The target is SarZ, an HTH-type transcriptional regulator from Lactobacillaceae: MSDTKPRLLDDQLCFAFYTASKKFNHFYQEALKPFHLTYPQYITMLALWETSPLTVRELGQRLNLDSGTLTPLLKRLEKQGWISRDRSEEDERQVDISLTDYAIEQRDVVYDRVNQCVDLLDLDLATYDAFLDQIRSVGDDLDNVRNDRKIQKSF

The starting design is a 73-residue minibinder: GKLNQEEIEDLVVKLYDLYMYLFDKLDEAESSGDSAAAKAAAYDEFASKLAAYFKKYGYENVIRAFNYLAPLF

Co-folded model of the target and the binder:
């Protein structure tokens, strides 16, 4: 960052992330409406469709969500018939989260609907992948600052 | 009194369901003949149910439960 002038609001990276996040949440709310899933419920299902079963702890680590936040979300997904929650035989304190037959059957239906909505963005694959890589890189840099307590150490 | 962790998580589920109910009602109101009146009715029902949770569980417990809900919105 070698710019000697302060950036105005519309040129602030933090504001761009804030704005994009709100727009993506609204977009997915519309895309997911036929399934009665919220965006956090959807990313939970994405994780489980990739790897199931997962413990609540593993799922929380994957989604960057606290178990206290995840538990109510998972109870609702269970009530809606997407997942089963079962106490682990190896450790009774662990709760295993697995897909129901309904969720397995619905996977491609959900993927197809969401992909059809995402296709409306008219992004080619190379552009999509480049954005994804850059967003991940920013996230990694932020993690490095946080994990090394660099702000606290600098001031 | 102060709810334990399991009781707070149950309250969070109830509050989450209340918000999901509100969102469903607002969505239905978009397609109604008098959208504004339907939305006002949905907010009034939500406010009444939320007030009942404050009365039943107390301010501190409901606020603690909302802290768990924030990342979901």

The site on SarZ spans two stretches. One runs from K33 through a loop, H36 to T38, and on to P40 and Q41. The other runs from L65 into a helix bearing G68, T69, P72, L73 and the basic K75, R76 and K79. The binder faces them with helices 1 and 3. All complexes here are modeled, and every binding outcome is a prediction drawn from them, not a measurement.

Each round alters the best design so far and is judged against it.

Q: Binder L72, in helix 3, rests against target P40, T69 and L73. What does L72H do?

A: Predicted affinity decreases. The model finds no reliable placement for this variant, but a polar ring is plausibly a poor partner for proline and leucine.

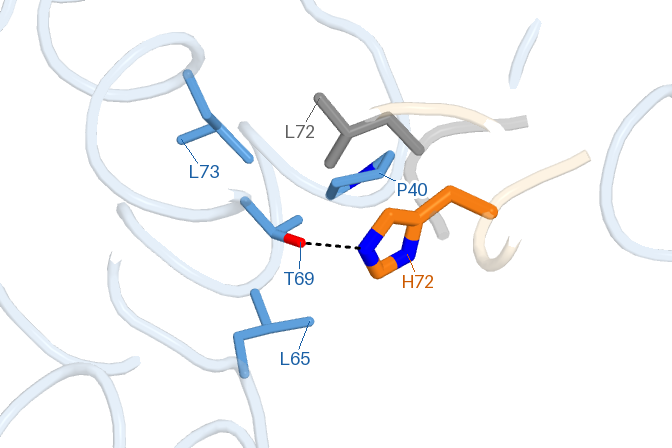
L72H is shown with the old side chain in gray, the new one in orange, and target P40, L65, T69 and L73 in blue. In every panel, a dashed line is a polar contact in that particular model; the text follows the consensus of the predictions, so the two can differ.

Q: How does L72Q fare, offering the same target residues a flexible amide?

A: It also ranks worse than leucine, again with an uncertain pose. Both results suggest that this patch prefers a nonpolar side chain, and the binder keeps L72.

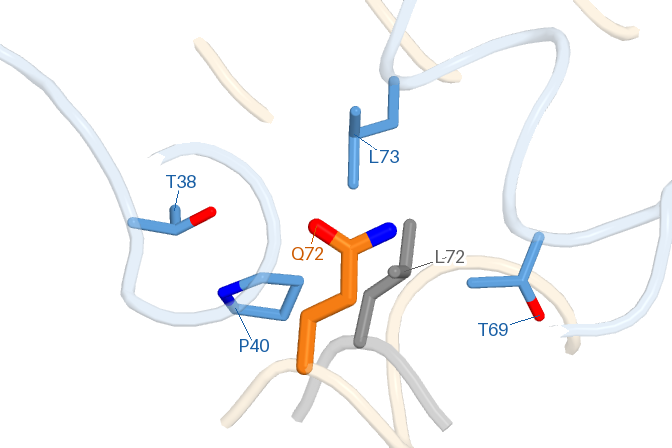
L72Q appears beside target T38, P40, T69 and L73.

Q: In helix 1, binder V12 touches target P72. What follows from V12W?

A: The variant is less likely to bind, by the model. No dependable pose emerges, perhaps because the indole needs more room than this spot allows.

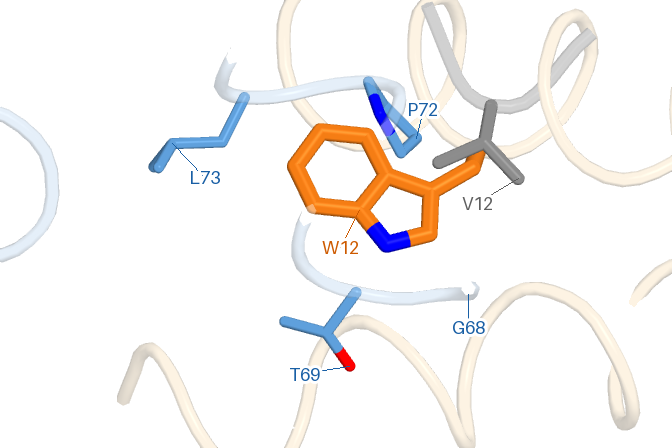
V12W is drawn with target G68, T69, P72 and L73.

Q: And V12A, which leaves a methyl group facing that target proline?

A: Predicted affinity increases, and V12A is carried forward. Alanine only grazes target P72, while binder L69 now packs against it. A smaller residue at 12 may let helix 3 settle onto the proline.

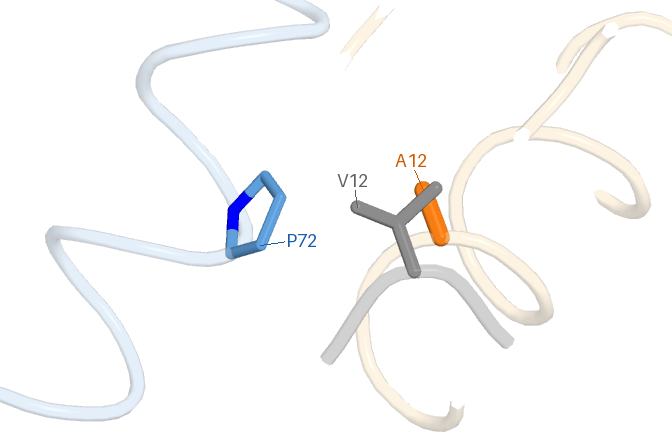
V12A is shown opposite target P72.

Q: Binder D27, farther along helix 1, forms a salt bridge with target K33. What happens with D27I?

A: The design ranks far better and becomes the best so far. Isoleucine lies against target K33 and H36, and binder F23 gains contact with target H36, L37 and T38, although binder Y68 stops packing against target T69. Nonpolar contact with the lysine's carbon chain and the neighboring loop seems worth more than the charge pair.

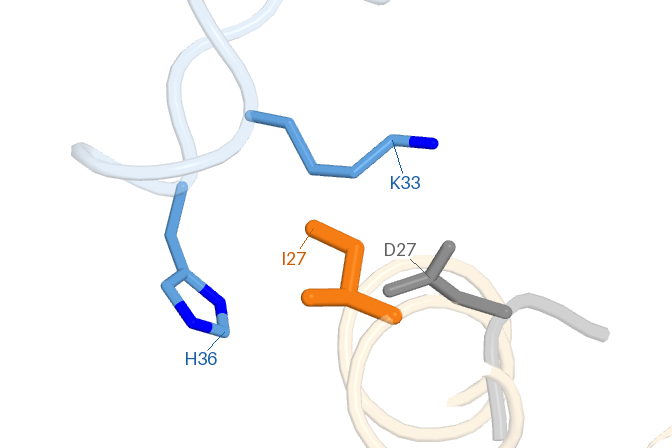
D27I appears with target K33 and H36.

Q: Binder M20 lies against target T38 and R76. How does M20E, which puts an acid there, compare?

A: It scores far below the best design so far, and the model cannot place it with confidence. Glutamate could in principle pair with the arginine, but burying a charge and losing methionine's packing probably cost more.

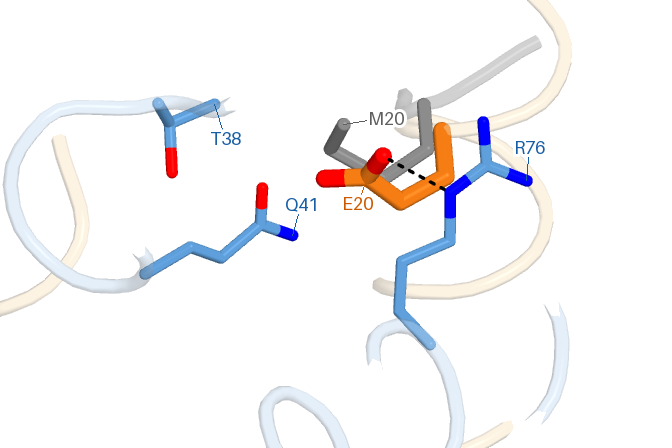
M20E is drawn among target T38, Q41 and R76.

Q: Binder D17 pairs with target R76 in the starting design but has no stable partner at this stage. What does D17W do?

A: Predicted affinity decreases sharply. With no trustworthy pose, the contacts cannot say why. An acid may be useful near target K75, R76 and K79 even without a fixed salt bridge.

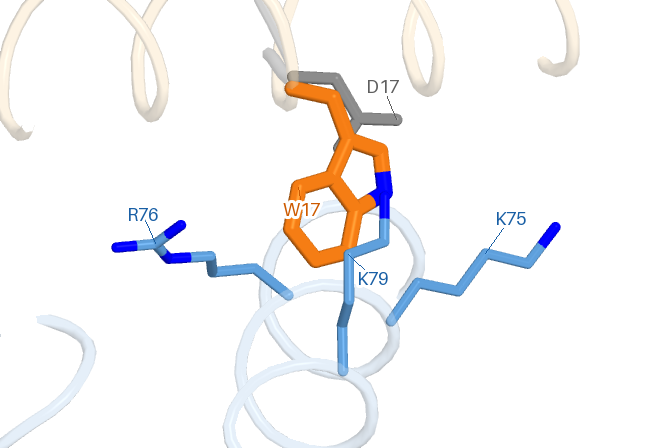
The D17W variant is laid onto the earlier design's pose, beside target K75, R76 and K79.

Q: Binder I27 leans on target K33 and H36. Where does I27Y rank?

A: It ranks far worse. Tyrosine touches target K33 but loses H36, binder F23 leaves target L37, and binder Y16 loses its hydrogen bond to target Q41. The larger ring may disturb how helix 1 sits along the loop.

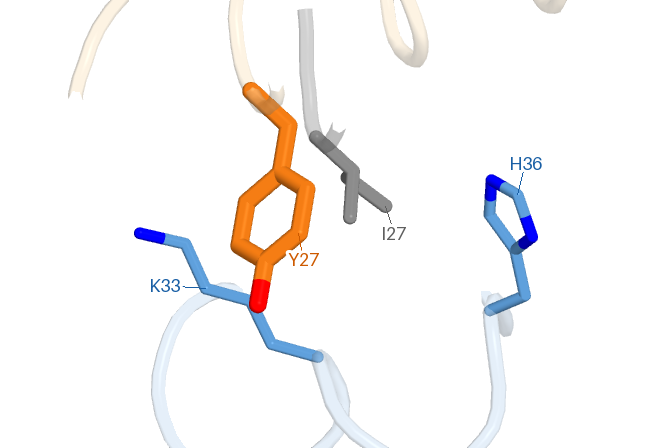
I27Y is shown next to target K33 and H36.

Q: Binder L69, in helix 3, contacts target P72. What comes of exchanging it for its isomer, L69I?

A: The substitution is computed to be favorable and is kept. Isoleucine touches the same proline, so the contacts do not explain the gain. Branching nearer the backbone may give a closer fit.

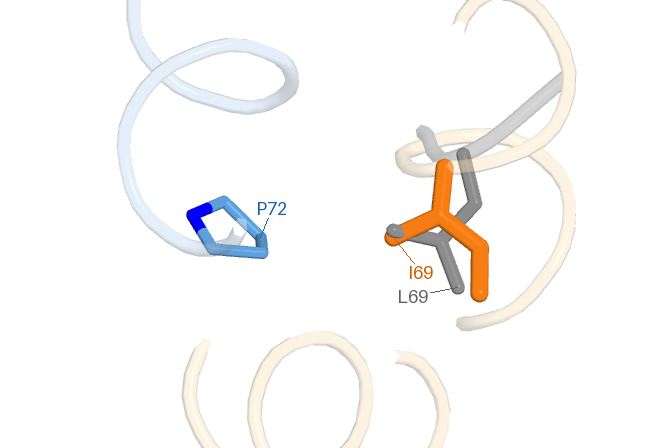
L69I appears with target P72.

Q: This round combines A52G and Y68I. Binder A52, in helix 2, has no lasting target contact, while Y68 touches target G68 and makes a backbone hydrogen bond to target T69. How does the pair fare?

A: It scores above the best design so far, and both substitutions are carried forward. Binder G52 still has no steady partner, and I68 keeps the hydrogen bond without touching target G68. The aromatic ring appears dispensable, but neither substitution can be credited alone.

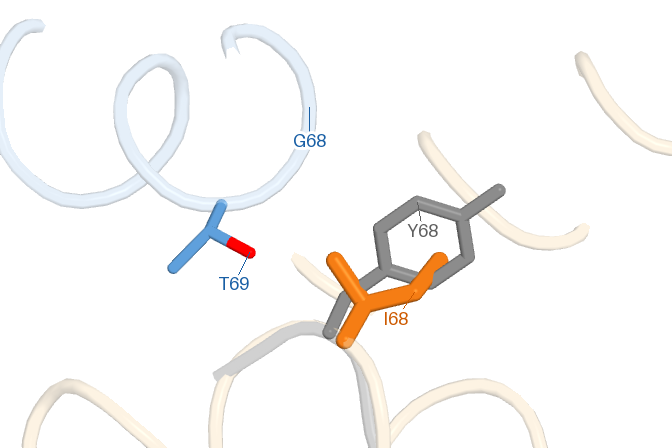
Y68I is drawn beside target G68 and T69.

Q: What if I27Q puts an amide where the binder's isoleucine meets target K33 and H36?

A: Predicted affinity decreases. Glutamine touches target K33 and hydrogen-bonds to H36, but binder D24 loses its own bond and packing with that histidine, and binder F23 loses target L37. The new hydrogen bond seems to come at its neighbors' expense.

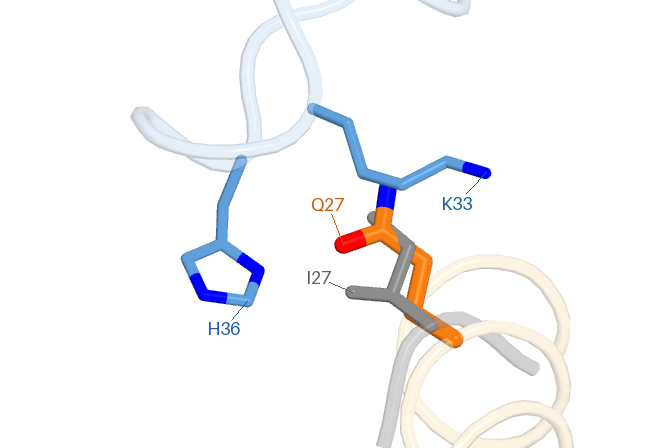
I27Q is shown with target K33 and H36.

Q: Binder D24 touches and hydrogen-bonds to target H36, and forms a salt bridge with target R76. What does the similarly shaped, neutral D24N do?

A: By the model, it is far less likely to bind. Asparagine retains only the hydrogen bond. Binder D17 takes up target R76, and binder Y16 loses its bond to target Q41. Since the shape hardly changes, the charge at 24 is probably what matters.

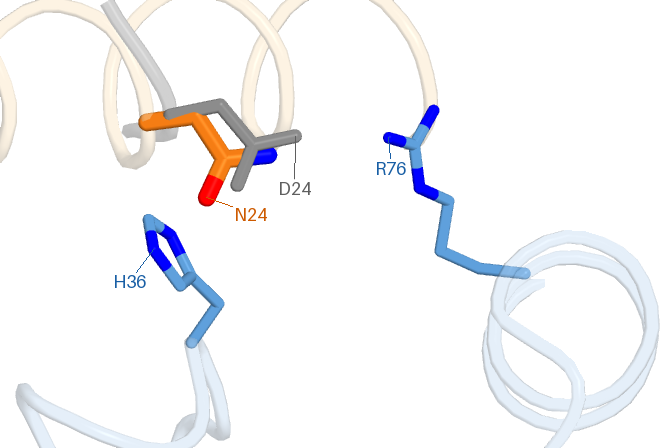
D24N appears alongside target H36 and R76.

Q: In the best design so far, binder D17 now forms a salt bridge with target K79. How does D17W behave in this setting?

A: It again ranks far worse. Tryptophan lies against target R76 and K79, but the salt bridge is gone, along with packing between binder D24 and target H36 and between binder I27 and target K33. Aromatic contact apparently cannot replace an acid beside this basic patch.

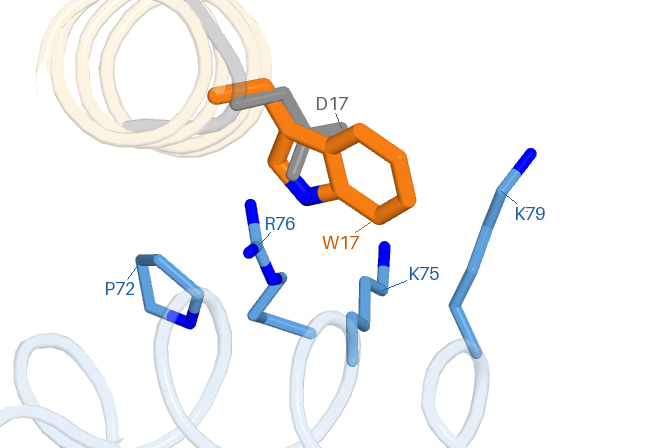
D17W is drawn with target P72, K75, R76 and K79.

Q: D24F replaces the binder aspartate that links target H36 and R76, while K39A changes a helix 2 residue with no regular target contact. What do they do together?

A: Predicted affinity decreases greatly. Phenylalanine meets target H36 and L37 without either polar bond, and binder A39 gains no partner. Binder F23 loses those same two target residues, binder I27 loses target H36, and binder D17 pairs with target R76. Lost charge and crowding at 24 are the likely causes, though K39A is not tested separately.

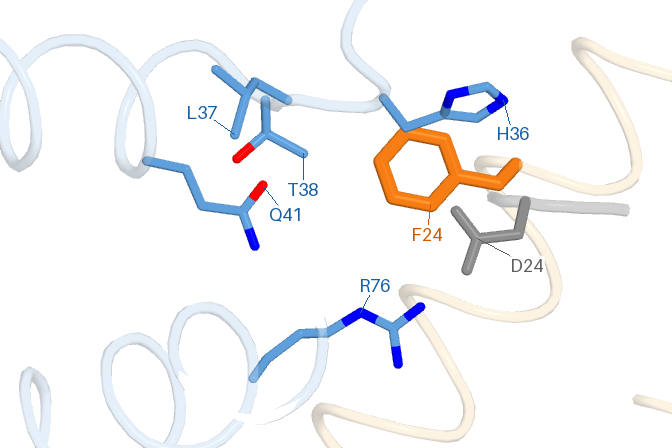
D24F is shown among target H36, L37, T38, Q41 and R76.

Q: Asparagine is near isoleucine in size. How does I27N do at the binder's contact with target K33 and H36?

A: It scores below isoleucine. Asparagine only brushes both residues, and binder D24 loses its hold on target H36. Taken with aspartate, tyrosine and glutamine, this suggests that position 27 suits a side chain both compact and nonpolar.

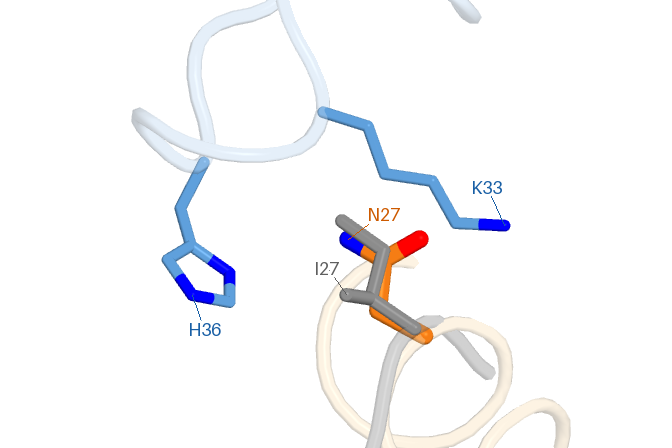
I27N appears near target K33 and H36.

Q: Binder P71, in helix 3, sits against target T69. What is the effect of P71Y?

A: It is computed to be strongly unfavorable, and no convincing pose is found. Tyrosine may be too bulky, or proline's constrained backbone may help position the end of the helix.

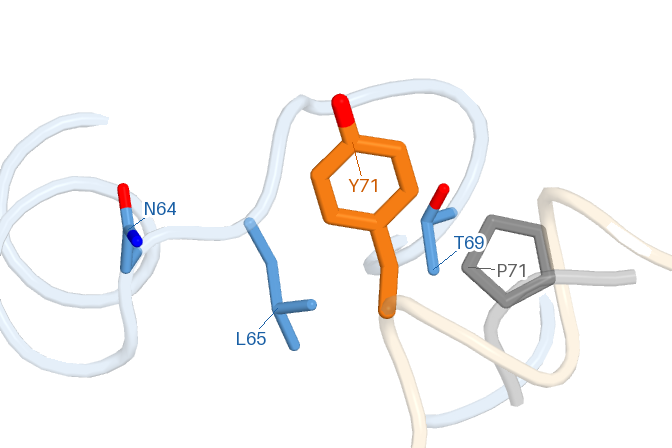
P71Y is drawn with target N64, L65 and T69.

Q: Binder L72 now touches target T69 and L73. What about L72M, with its longer nonpolar chain?

A: It ranks far worse. Methionine reaches target P40, L65, T69, L70 and L73, so the broader contact does not account for the result. Alongside histidine and glutamine, it suggests that leucine's branched shape matters as well as its nonpolar character.

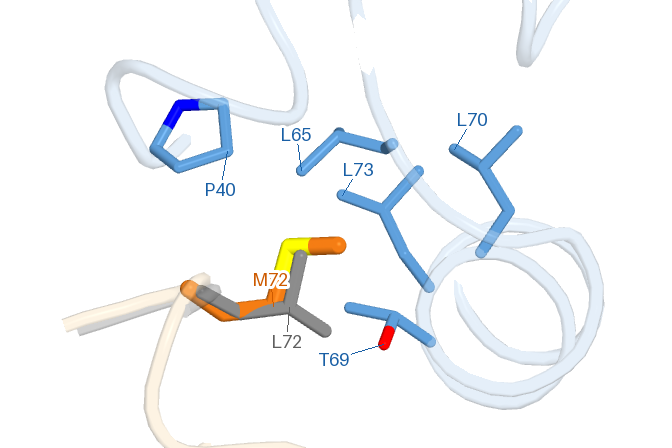
L72M is shown amid target P40, L65, T69, L70 and L73.

Q: Binder F23 covers the target loop at H36, L37 and T38. How does F23M compare?

A: The variant is much less likely to bind, by the model. Methionine makes no lasting target contact, binder Y16 loses its bond to target Q41, and binder D24 no longer packs against target H36. The broad, rigid ring probably steadies the surrounding interface.

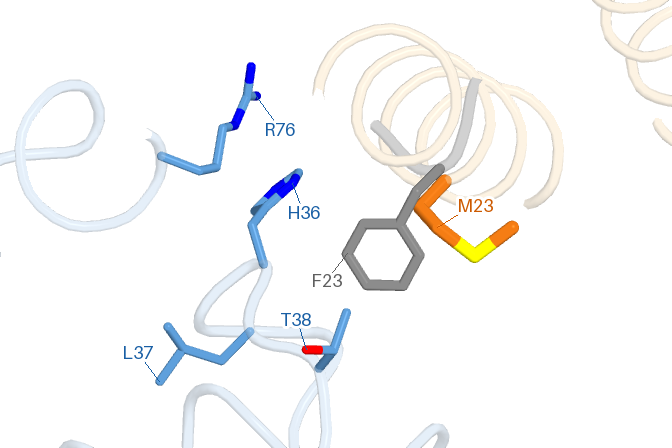
F23M appears with target H36, L37, T38 and R76.

Q: Binder M20 still rests on target T38 and R76. What does M20Y bring?

A: Predicted affinity decreases. Tyrosine keeps both contacts, touches target Q80, and hydrogen-bonds to it and to the backbone of target H36. However, binder D24 loses its packing on target H36 and its salt bridge to R76, which pairs with binder D17 instead. The bond from binder Y16 to target Q41 also goes. The new bonds seem not to repay those disrupted.

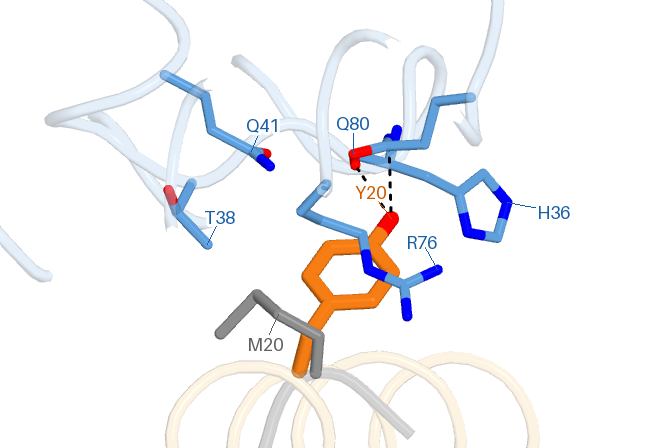
M20Y is drawn beside target H36, T38, Q41, R76 and Q80.

The best design overall carries V12A, D27I, A52G, Y68I and L69I, and in the predictions it ranks far better than the start: GKLNQEEIEDLAVKLYDLYMYLFDKLIEAESSGDSAAAKAAAYDEFASKLAGYFKKYGYENVIRAFNIIAPLF

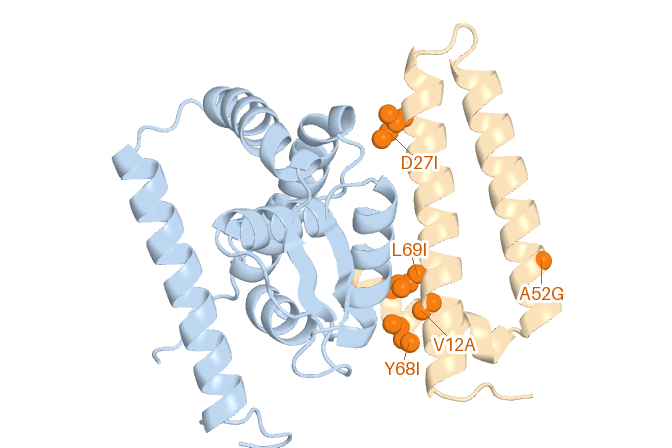
The whole final complex is shown with the target in pale blue, the binder in pale orange, and the side chains that differ from the start as orange spheres.

Against this target, the predictions favor a helix 1 that combines fitted nonpolar side chains with well-placed acids. On the binder, that means phenylalanine at 23 over the target's H36 to T38 loop, isoleucine at 27 against target K33 and H36, and methionine at 20 against target T38 and R76. Aspartates at binder positions 17 and 24 pair with target K79 and R76, respectively. Binder V13, Y16 and E30 also contact the target, though no round tests them.

Around target T69, P72 and L73, the predictions favor compact nonpolar binder residues: alanine at 12, isoleucine at 69, proline at 71 and leucine at 72, with a backbone hydrogen bond from position 68. They disfavor removing either aspartate, putting an acid at 20 or polar groups at 27 and 72, adding large rings at 12, 17, 20, 27 or 71, and using methionine at 23 or 72. In these models, a substitution that adds contacts of its own can still rank worse, so check what its neighbors lose.